The target was the RRM domain of eukaryotic translation initiation factor 3 subunit B from Aspergillus niger.

Target sequence: TFVVIDGLPVVPEESRQKLIKFLLRKLNTVGHTSEDAVFMPLNDKNMSEGFAFVEYETPEQAIAAVKQLHGVPLDKKHTLAVNKLMD

Starting nanobody, numbered sequentially along the chain: QVQLVESGGGLVQAGGSLRLSCAASGFTISTPLVAWYRQAPGKEREWVAAILTANGITKYADSVKGRFTISRDNAKNTVYLQMNSLKPEDTAVYYCYVRRGRQYWGQGTQVTVSA

Modelled complex:
């Protein structure tokens, strides 16, 4: 089950893994997930696009992620926007 | 066995259109993340578009926004990439990518855009 996370900073390739690790610290408060579950692609300029898709094992974990993480600040300029899964 | 088969590539003049198909077998496409990547000669594989097939949420690379549309037909177990207003820089091998616990890649289909 996937959620989409918007509101992420646009980062170069060198910083992508670090951003994923920061994101995982928050994601793991609501369910067990790993770097392999995060889809944060780089564009043709080797920059992220300000979003990630994250796979949770269960729909309940994905619902909890939306409920607990939407609107949570990542830093001074960035706030997580976590979108609900379709039923 | 799980298979992804791309089709719809070919030679097209600049300004033209093509629709690529990614047909899945061995699993139901209605729940995974599906993406298109492309690789031009001498370049690394780059992301083009993605769709969450269950709810139809889509994302696009800036270089293709407004020109390419990713869509799905869950009844046909297929994801499409509609490519309009093609440019020579869109020339590449296009790969279908599926994530459903594991990562799966298709064999690729060649798209060539002539000036």
């Amino acid at each position: 089950t996937f959620v989409v996370i918007d509101g992420l900073p646009v980062v170069p390739e060198e910083s992508r893994q670090k951003l994923i690790k920061f994101l995982l610290r928050k994601l793991n408060t609501v369910g067990h997930t790993s770097e392999d579950a995060v889809f944060m692609p780089l564009n043709d300029k080797n920059m992220s696009e300000g979003f990630a898709f994250v796979e949770y094992e269960t729909p309940e974990q994905a619902i909890a992620a939306v409920k607990q993480l939407h609107g949570v600040p990542l830093d001074k300029k960035h706030t997580l926007a976590v979108n609900k899964l379709m039923d | 066995q799980v298979q992804l088969v791309e089709s719809g590539g070919g030679l097209v003049q600049a300004g033209g259109s093509l629709r690529l198909s990614c047909a899945a077998s061995g699993f139901t496409i209605s729940t995974p993340l599906v993406a298109w990547y492309r690789q031009a000669p001498g370049k690394e594989r780059e992301w083009v578009a993605a769709i969450l097939t269950a709810n139809g949420i889509t994302k696009y690379a800036d270089s293709v926004k407004g020109r390419f549309t990713i869509s799905r037909d869950n009844a046909k177990n297929t994801v499409y990439l509609q490519m309009n207003s093609l440019k020579p820089e869109d020339t590449a091998v296009y790969y279908c990518y599926v994530r459903r616990g594991r990562q799966y890649w298709g064999q690729g289909t060649q798209v060539t855009v002539s000036a």

All structures and binding effects described here came from computation, not experiment.

The first design carried L33I in CDR1, where the leucine had rested against target residues F2, F39 and F53. It scored about level with the parent sequence and was not kept. Isoleucine reached the same rings, while binder A50 gained contact with target F39 and binder R99 gained a hydrogen bond to the backbone of target V38. This aromatic patch apparently accepted either branching pattern.

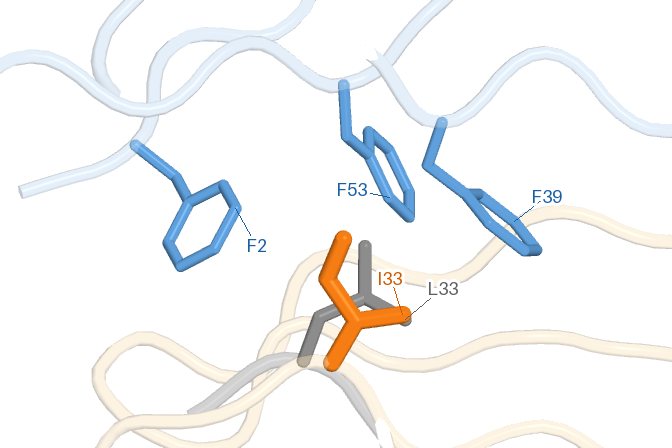
L33I beside target F2, F39 and F53, with the old side chain in gray, the new one in orange and target residues in blue. In every panel, a dashed line is a polar contact in that particular model; only those that persist from model to model count as bonds in the text.

In CDR2, L52Y replaced a leucine that lay against target F2 and F53. This design was predicted to bind worse than the parent sequence. The model could not place it reliably on the target, so its contacts were unknown; the larger ring may have been hard to accommodate in this version of the loop.

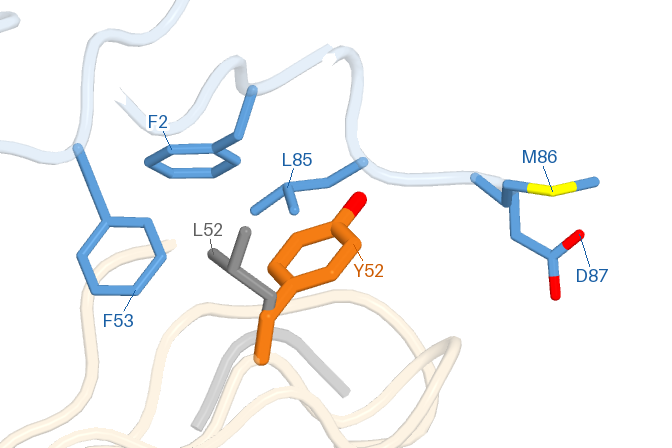
L52Y with target F2, F53 and L85 to D87.

L52N, G56L and K59R were then made together in CDR2. L52 had touched target F2 and F53, G56 had made no consistent contact, and K59 had formed a salt bridge with target D6 while lying along F51 and F53. The design scored below the parent sequence and gave no dependable complex. A polar amide beside aromatic rings, lost glycine flexibility or an altered salt bridge could each have contributed.

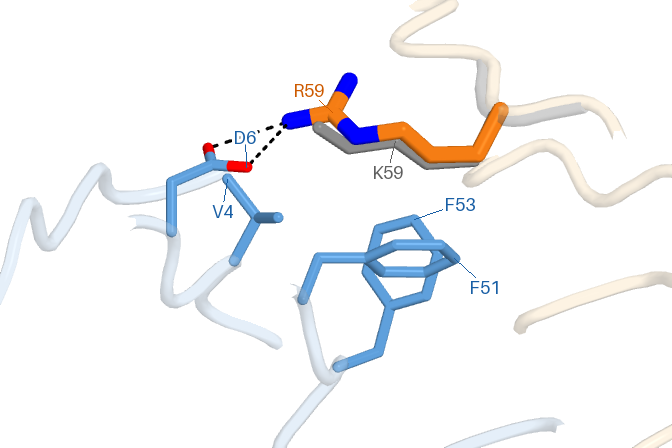
K59R among target V4, D6, F51 and F53.

G101A added a methyl group at a CDR3 position that had only grazed target E55. Predicted binding was essentially unchanged, and the glycine stayed. The alanine backbone hydrogen-bonded to target E55, and binder R99 formed a salt bridge with the same glutamate. Such polar contacts may have gained little over the interactions with water that they replaced.

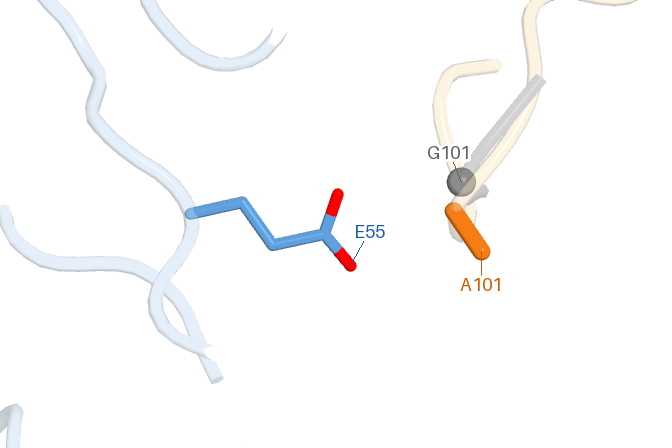
G101A next to target E55.

The next design combined A54I, R99L and G101Y. In the parent sequence, A54 had no stable contact, R99 leaned on target F2 and hydrogen-bonded to the D36 backbone, and G101 brushed target E55. The combination was neither a better nor a poorer predicted binder and was set aside. I54 just reached target M86, L99 met target F2, A37 and F39, and Y101 lay against target E55 and bonded to it through its backbone. Binder A35 and W47 also reached target F39, but the added packing may have been offset by the lost arginine hydrogen bond or by binder E44 approaching the like-charged target E13.

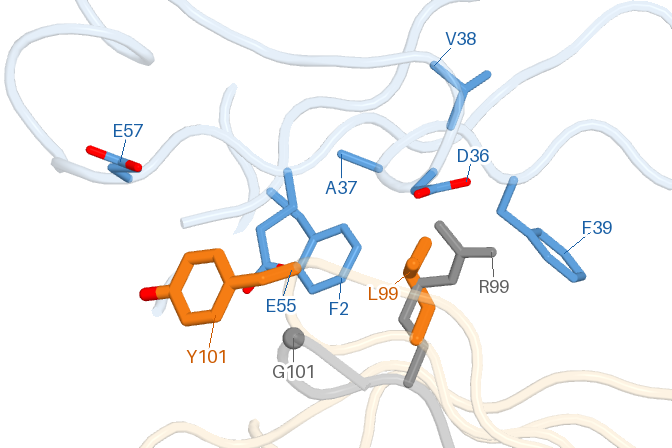
R99L and G101Y with target F2, D36 to F39 and E55.

R99L was also made alone, removing the arginine that touched target F2 and the D36 backbone. It too scored about the same as the parent sequence and was not retained. Leucine contacted target F2 and A37, and the shifts at binder A35, W47 and E44 recurred. Nonpolar contact seemed able to stand in for the hydrogen bond, so a positive charge did not appear necessary here.

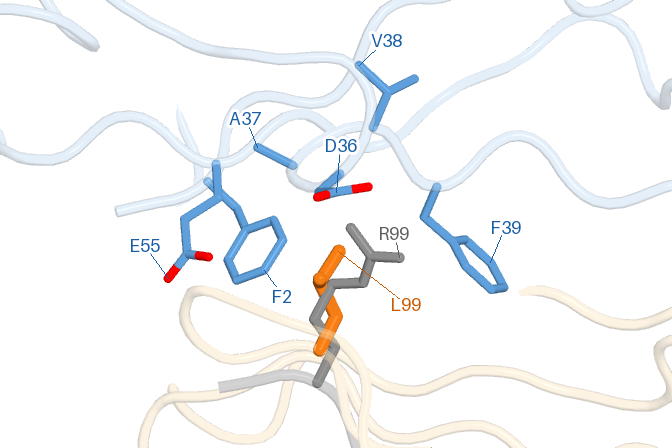
R99L near target F2, D36 to F39 and E55.

I57Y changed a CDR2 isoleucine whose only partner had been target F53. The design was predicted to bind better and became the parent sequence. Tyrosine spanned target V4, F53 and L85, probably covering more of the hydrophobic surface on and beside the strands. Binder W47 also gained a backbone-to-backbone hydrogen bond with target L42, and the improvement came despite binder E44 moving near target E13.

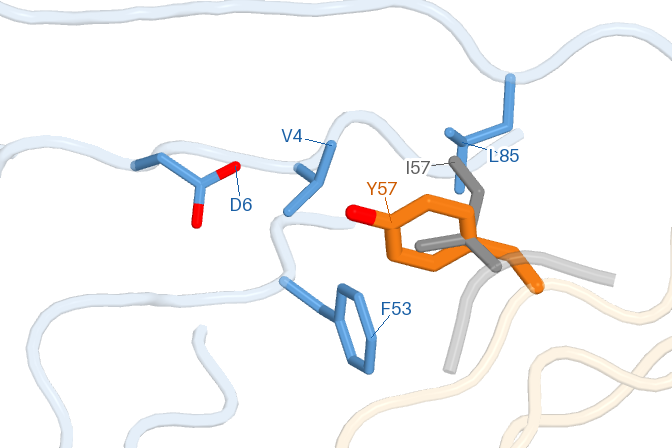
I57Y with target V4, D6, F53 and L85.

K59D reversed the charge of the lysine that paired with target D6 and ran along F51 and F53. This design scored far below the parent sequence, and no reliable binding arrangement emerged. Aspartate would be expected to repel target D6, and it lacks the long aliphatic stem that let lysine cover the rings.

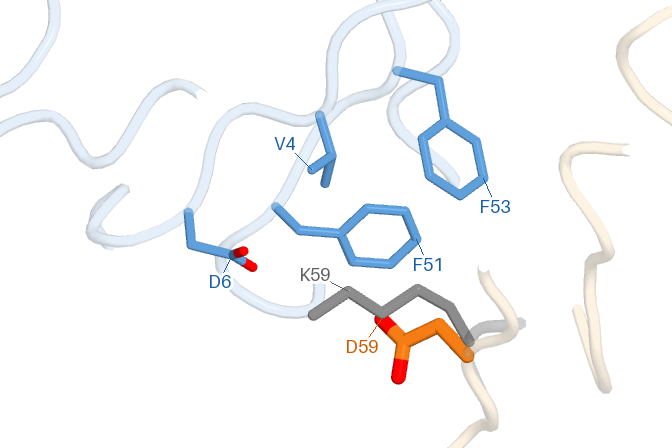
K59D, superimposed on the earlier design's pose, with target V4, D6, F51 and F53.

Y97E put an acid in place of a CDR3 tyrosine that had rested on target F39. Its predicted binding matched that of the parent sequence, which was retained. Glutamate kept only marginal contact with target F39, and binder R99 lost its hydrogen bond to the target D36 backbone. Binder A35 moved against target F39, however, and cover from such neighbors may have made the tyrosine dispensable.

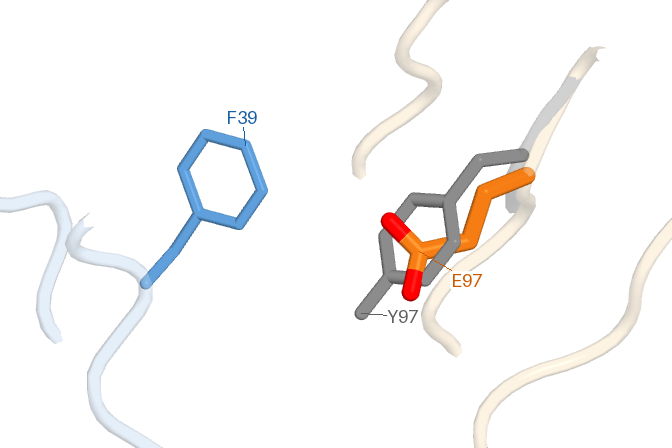
Y97E beside target F39.

The mutation R99F removed an arginine that, in the current parent sequence, hydrogen-bonded to the backbone of target D36 and V38. The design scored about even and was not adopted. Phenylalanine spread across target F2 and D36 through F39, and binder E44 no longer lay close to target E13. As with leucine, packing appeared to compensate for the lost hydrogen bonding without exceeding it.

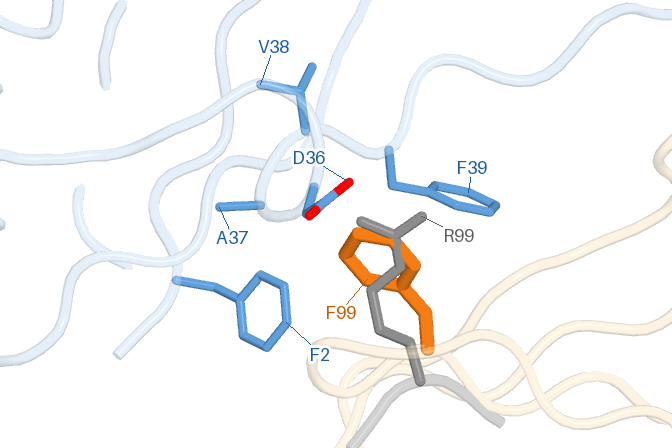
R99F with target F2 and D36 to F39.

L52Y was made again, now alongside Y57, where the leucine touched target F2, F53 and L85. This time the design was predicted to bind about as well as the parent sequence, which remained in place. Tyrosine gave up target F53, kept F2 and L85, and hydrogen-bonded to D87. Binder A54 also reached target D87, and the backbone of binder G101 bonded to target E55. The two L52Y designs differed only at position 57, suggesting that Y57 steadied the interface enough to admit the second ring.

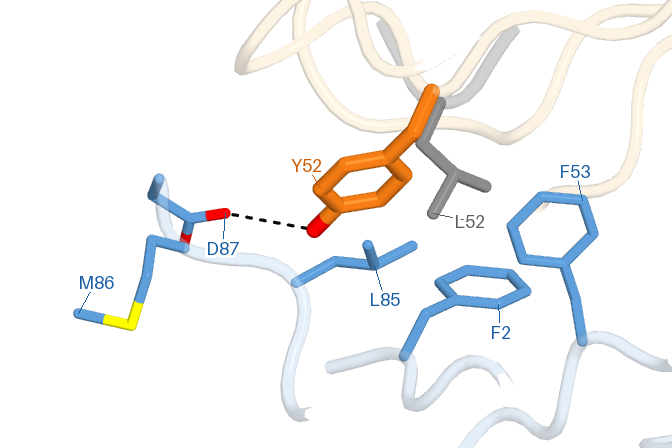
L52Y with target F2, F53 and L85 to D87.

L52D placed a carboxylate at the same site, where leucine met target F2, F53 and L85. The result was a poorer predicted binder than the parent sequence, with no trustworthy position on the target. A short, charged side chain probably suited this nonpolar surface badly, and the nearby target D87 may have repelled it.

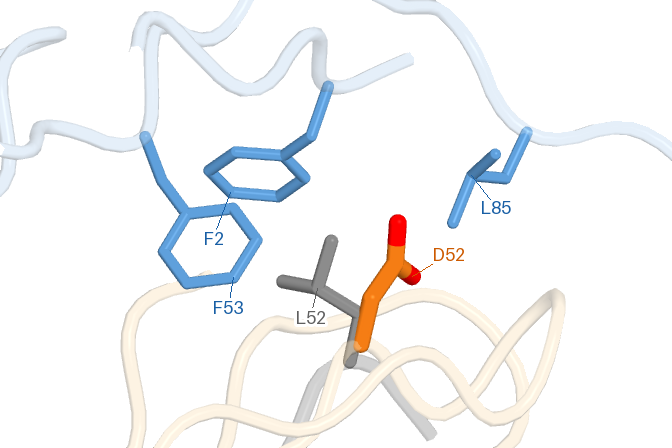
L52D among target F2, F53 and L85.

With L33M, a flexible, unbranched side chain replaced the leucine on target F2, F39 and F53. The design scored on a par with the parent sequence and was dropped. Methionine held the same contacts, although binder W47 lost its backbone hydrogen bond to target L42 and binder L52 lost touch with target L85. Position 33 again seemed tolerant of a similarly sized hydrophobic residue.

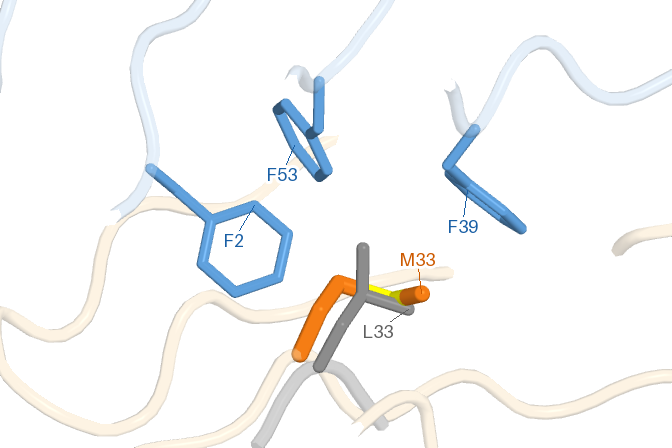
L33M facing target F2, F39 and F53.

Another design combined L33V, L52I and the reversion Y57I. L33 had contacted target F2, F39 and F53; L52, target F2, F53 and L85; and Y57, target V4, F53 and L85. It was predicted to bind worse than the parent sequence. V33 and I57 kept their partners, whereas I52 lost target L85. New contacts from binder A35 to target F39 and from binder R99 to target E35 and D36 did not make up the difference. Smaller side chains may have filled the interface less completely, consistent with the earlier advantage of tyrosine at 57, though no single mutation could be blamed.

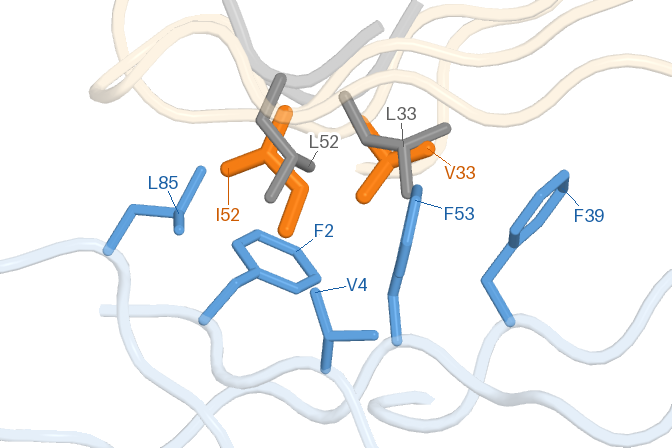
L33V and L52I with target F2, V4, F39, F53 and L85.

L33I, L52Y and R99F were then brought together. The two leucines had shared target F2 and F53, with L33 also touching F39 and L52 touching L85, while R99 had bonded to the backbone of target D36 and V38. This design scored above the parent sequence and replaced it. I33 kept the leucine's contacts, Y52 lay on target F2 and L85 and hydrogen-bonded to D87, and F99 covered target F2 and D36 through F39. The backbone of binder G101 also bonded to target E55. None of these mutations had helped alone, but all bordered target F2, so they may have fitted around it better as a set.

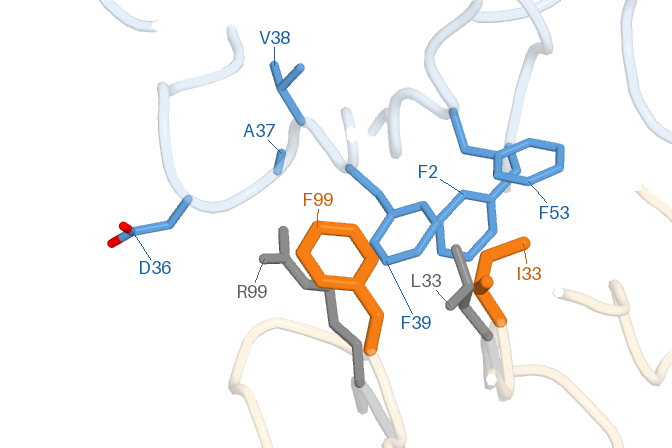
R99F and L33I with target F2, D36 to F39 and F53.

P32A altered a CDR1 proline that made only glancing contact with target F2. The design was a better predicted binder and was carried forward as the parent sequence. Alanine touched target F2 just as lightly, so the contacts did not explain the gain. Removing the proline's backbone constraint may have let the neighboring I33 settle more favorably.

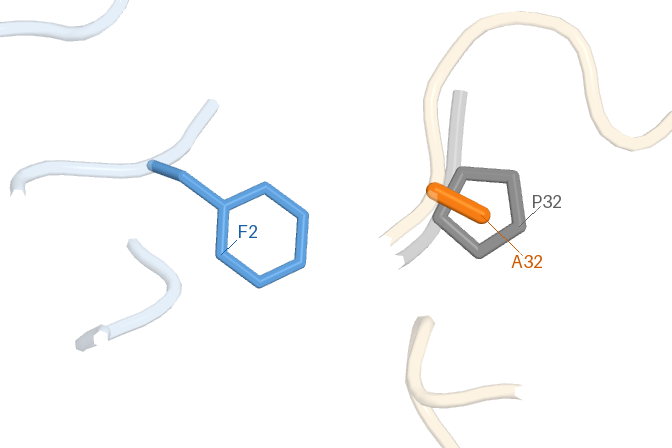
P32A near target F2.

A50Y, K59R and G101Y were introduced in one design. A50 had skimmed target F39 and F53, K59 had paired with target D6 and lain along F51 and F53, and the G101 backbone had bonded to target E55. The design was predicted to bind far worse than the parent sequence and could not be placed with confidence. G101Y had been tolerated in an earlier combination, which made crowding by Y50 or a poor fit of R59 the likelier causes, although neither was tested alone.

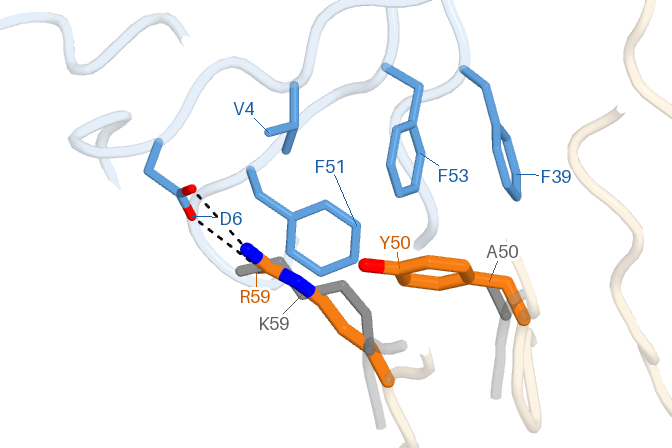
K59R and A50Y with target V4, D6, F39, F51 and F53.

I33W, K59L and F99I changed the isoleucine on target F2, F39 and F53, the lysine at target D6, F51 and F53, and the phenylalanine over target F2 and D36 through F39. The combination scored far below the parent sequence, again without a reliable complex. Leucine could not form the salt bridge, tryptophan may have been too bulky, and isoleucine offered less surface than phenylalanine, but these effects could not be separated.

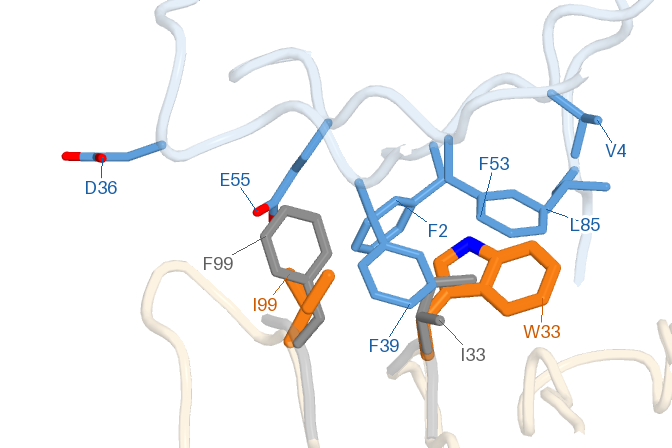
F99I and I33W with target F2, V4, D36, F39, F53, E55 and L85.

The best design overall carried P32A, L33I, L52Y, I57Y and R99F. It scored far above the starting nanobody, and its modelled interface was of moderate confidence.

Final sequence: QVQLVESGGGLVQAGGSLRLSCAASGFTISTAIVAWYRQAPGKEREWVAAIYTANGYTKYADSVKGRFTISRDNAKNTVYLQMNSLKPEDTAVYYCYVFRGRQYWGQGTQVTVSA

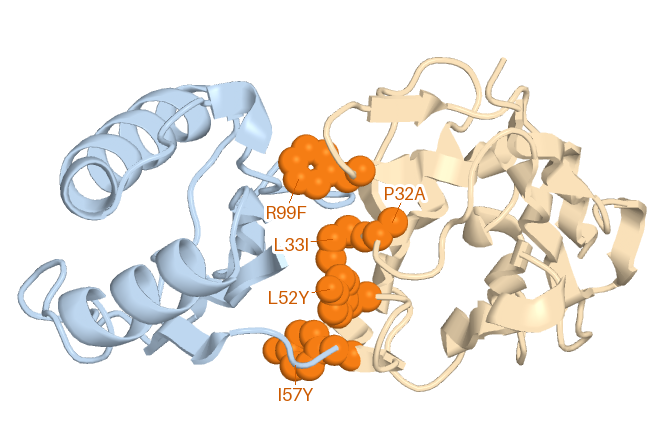
The final complex, with the target in pale blue, the binder in pale orange and the side chains that differ from the start as orange spheres.

Taken together, the predictions favored close hydrophobic coverage of target F2, F39, F51 and F53, extended to V4 and L85. Tyrosine at binder position 57 gave the clearest single gain in packing. A medium-sized aliphatic residue suited position 33, and isoleucine there scored best together with tyrosine at 52, reaching target D87, and phenylalanine at 99, covering target D36 through F39. Alanine was preferred to proline at 32 in that setting. Framework Y37 and W47, never mutated, covered target F39 and the region around P41 and F51, while positions 97 and 101 tolerated the changes made to them singly.

The predictions also favored keeping lysine at binder position 59, with its charge at target D6 and its stem along the aromatic rings. Every design that replaced it scored lower, although only K59D isolated the position. They argued against acids at 52 or 59 and against tyrosine at 52 without Y57. Less certainly, because these mutations came only in combinations, they disfavored asparagine at 52, large rings at 33 or 50, and smaller side chains at 33 and 57 together.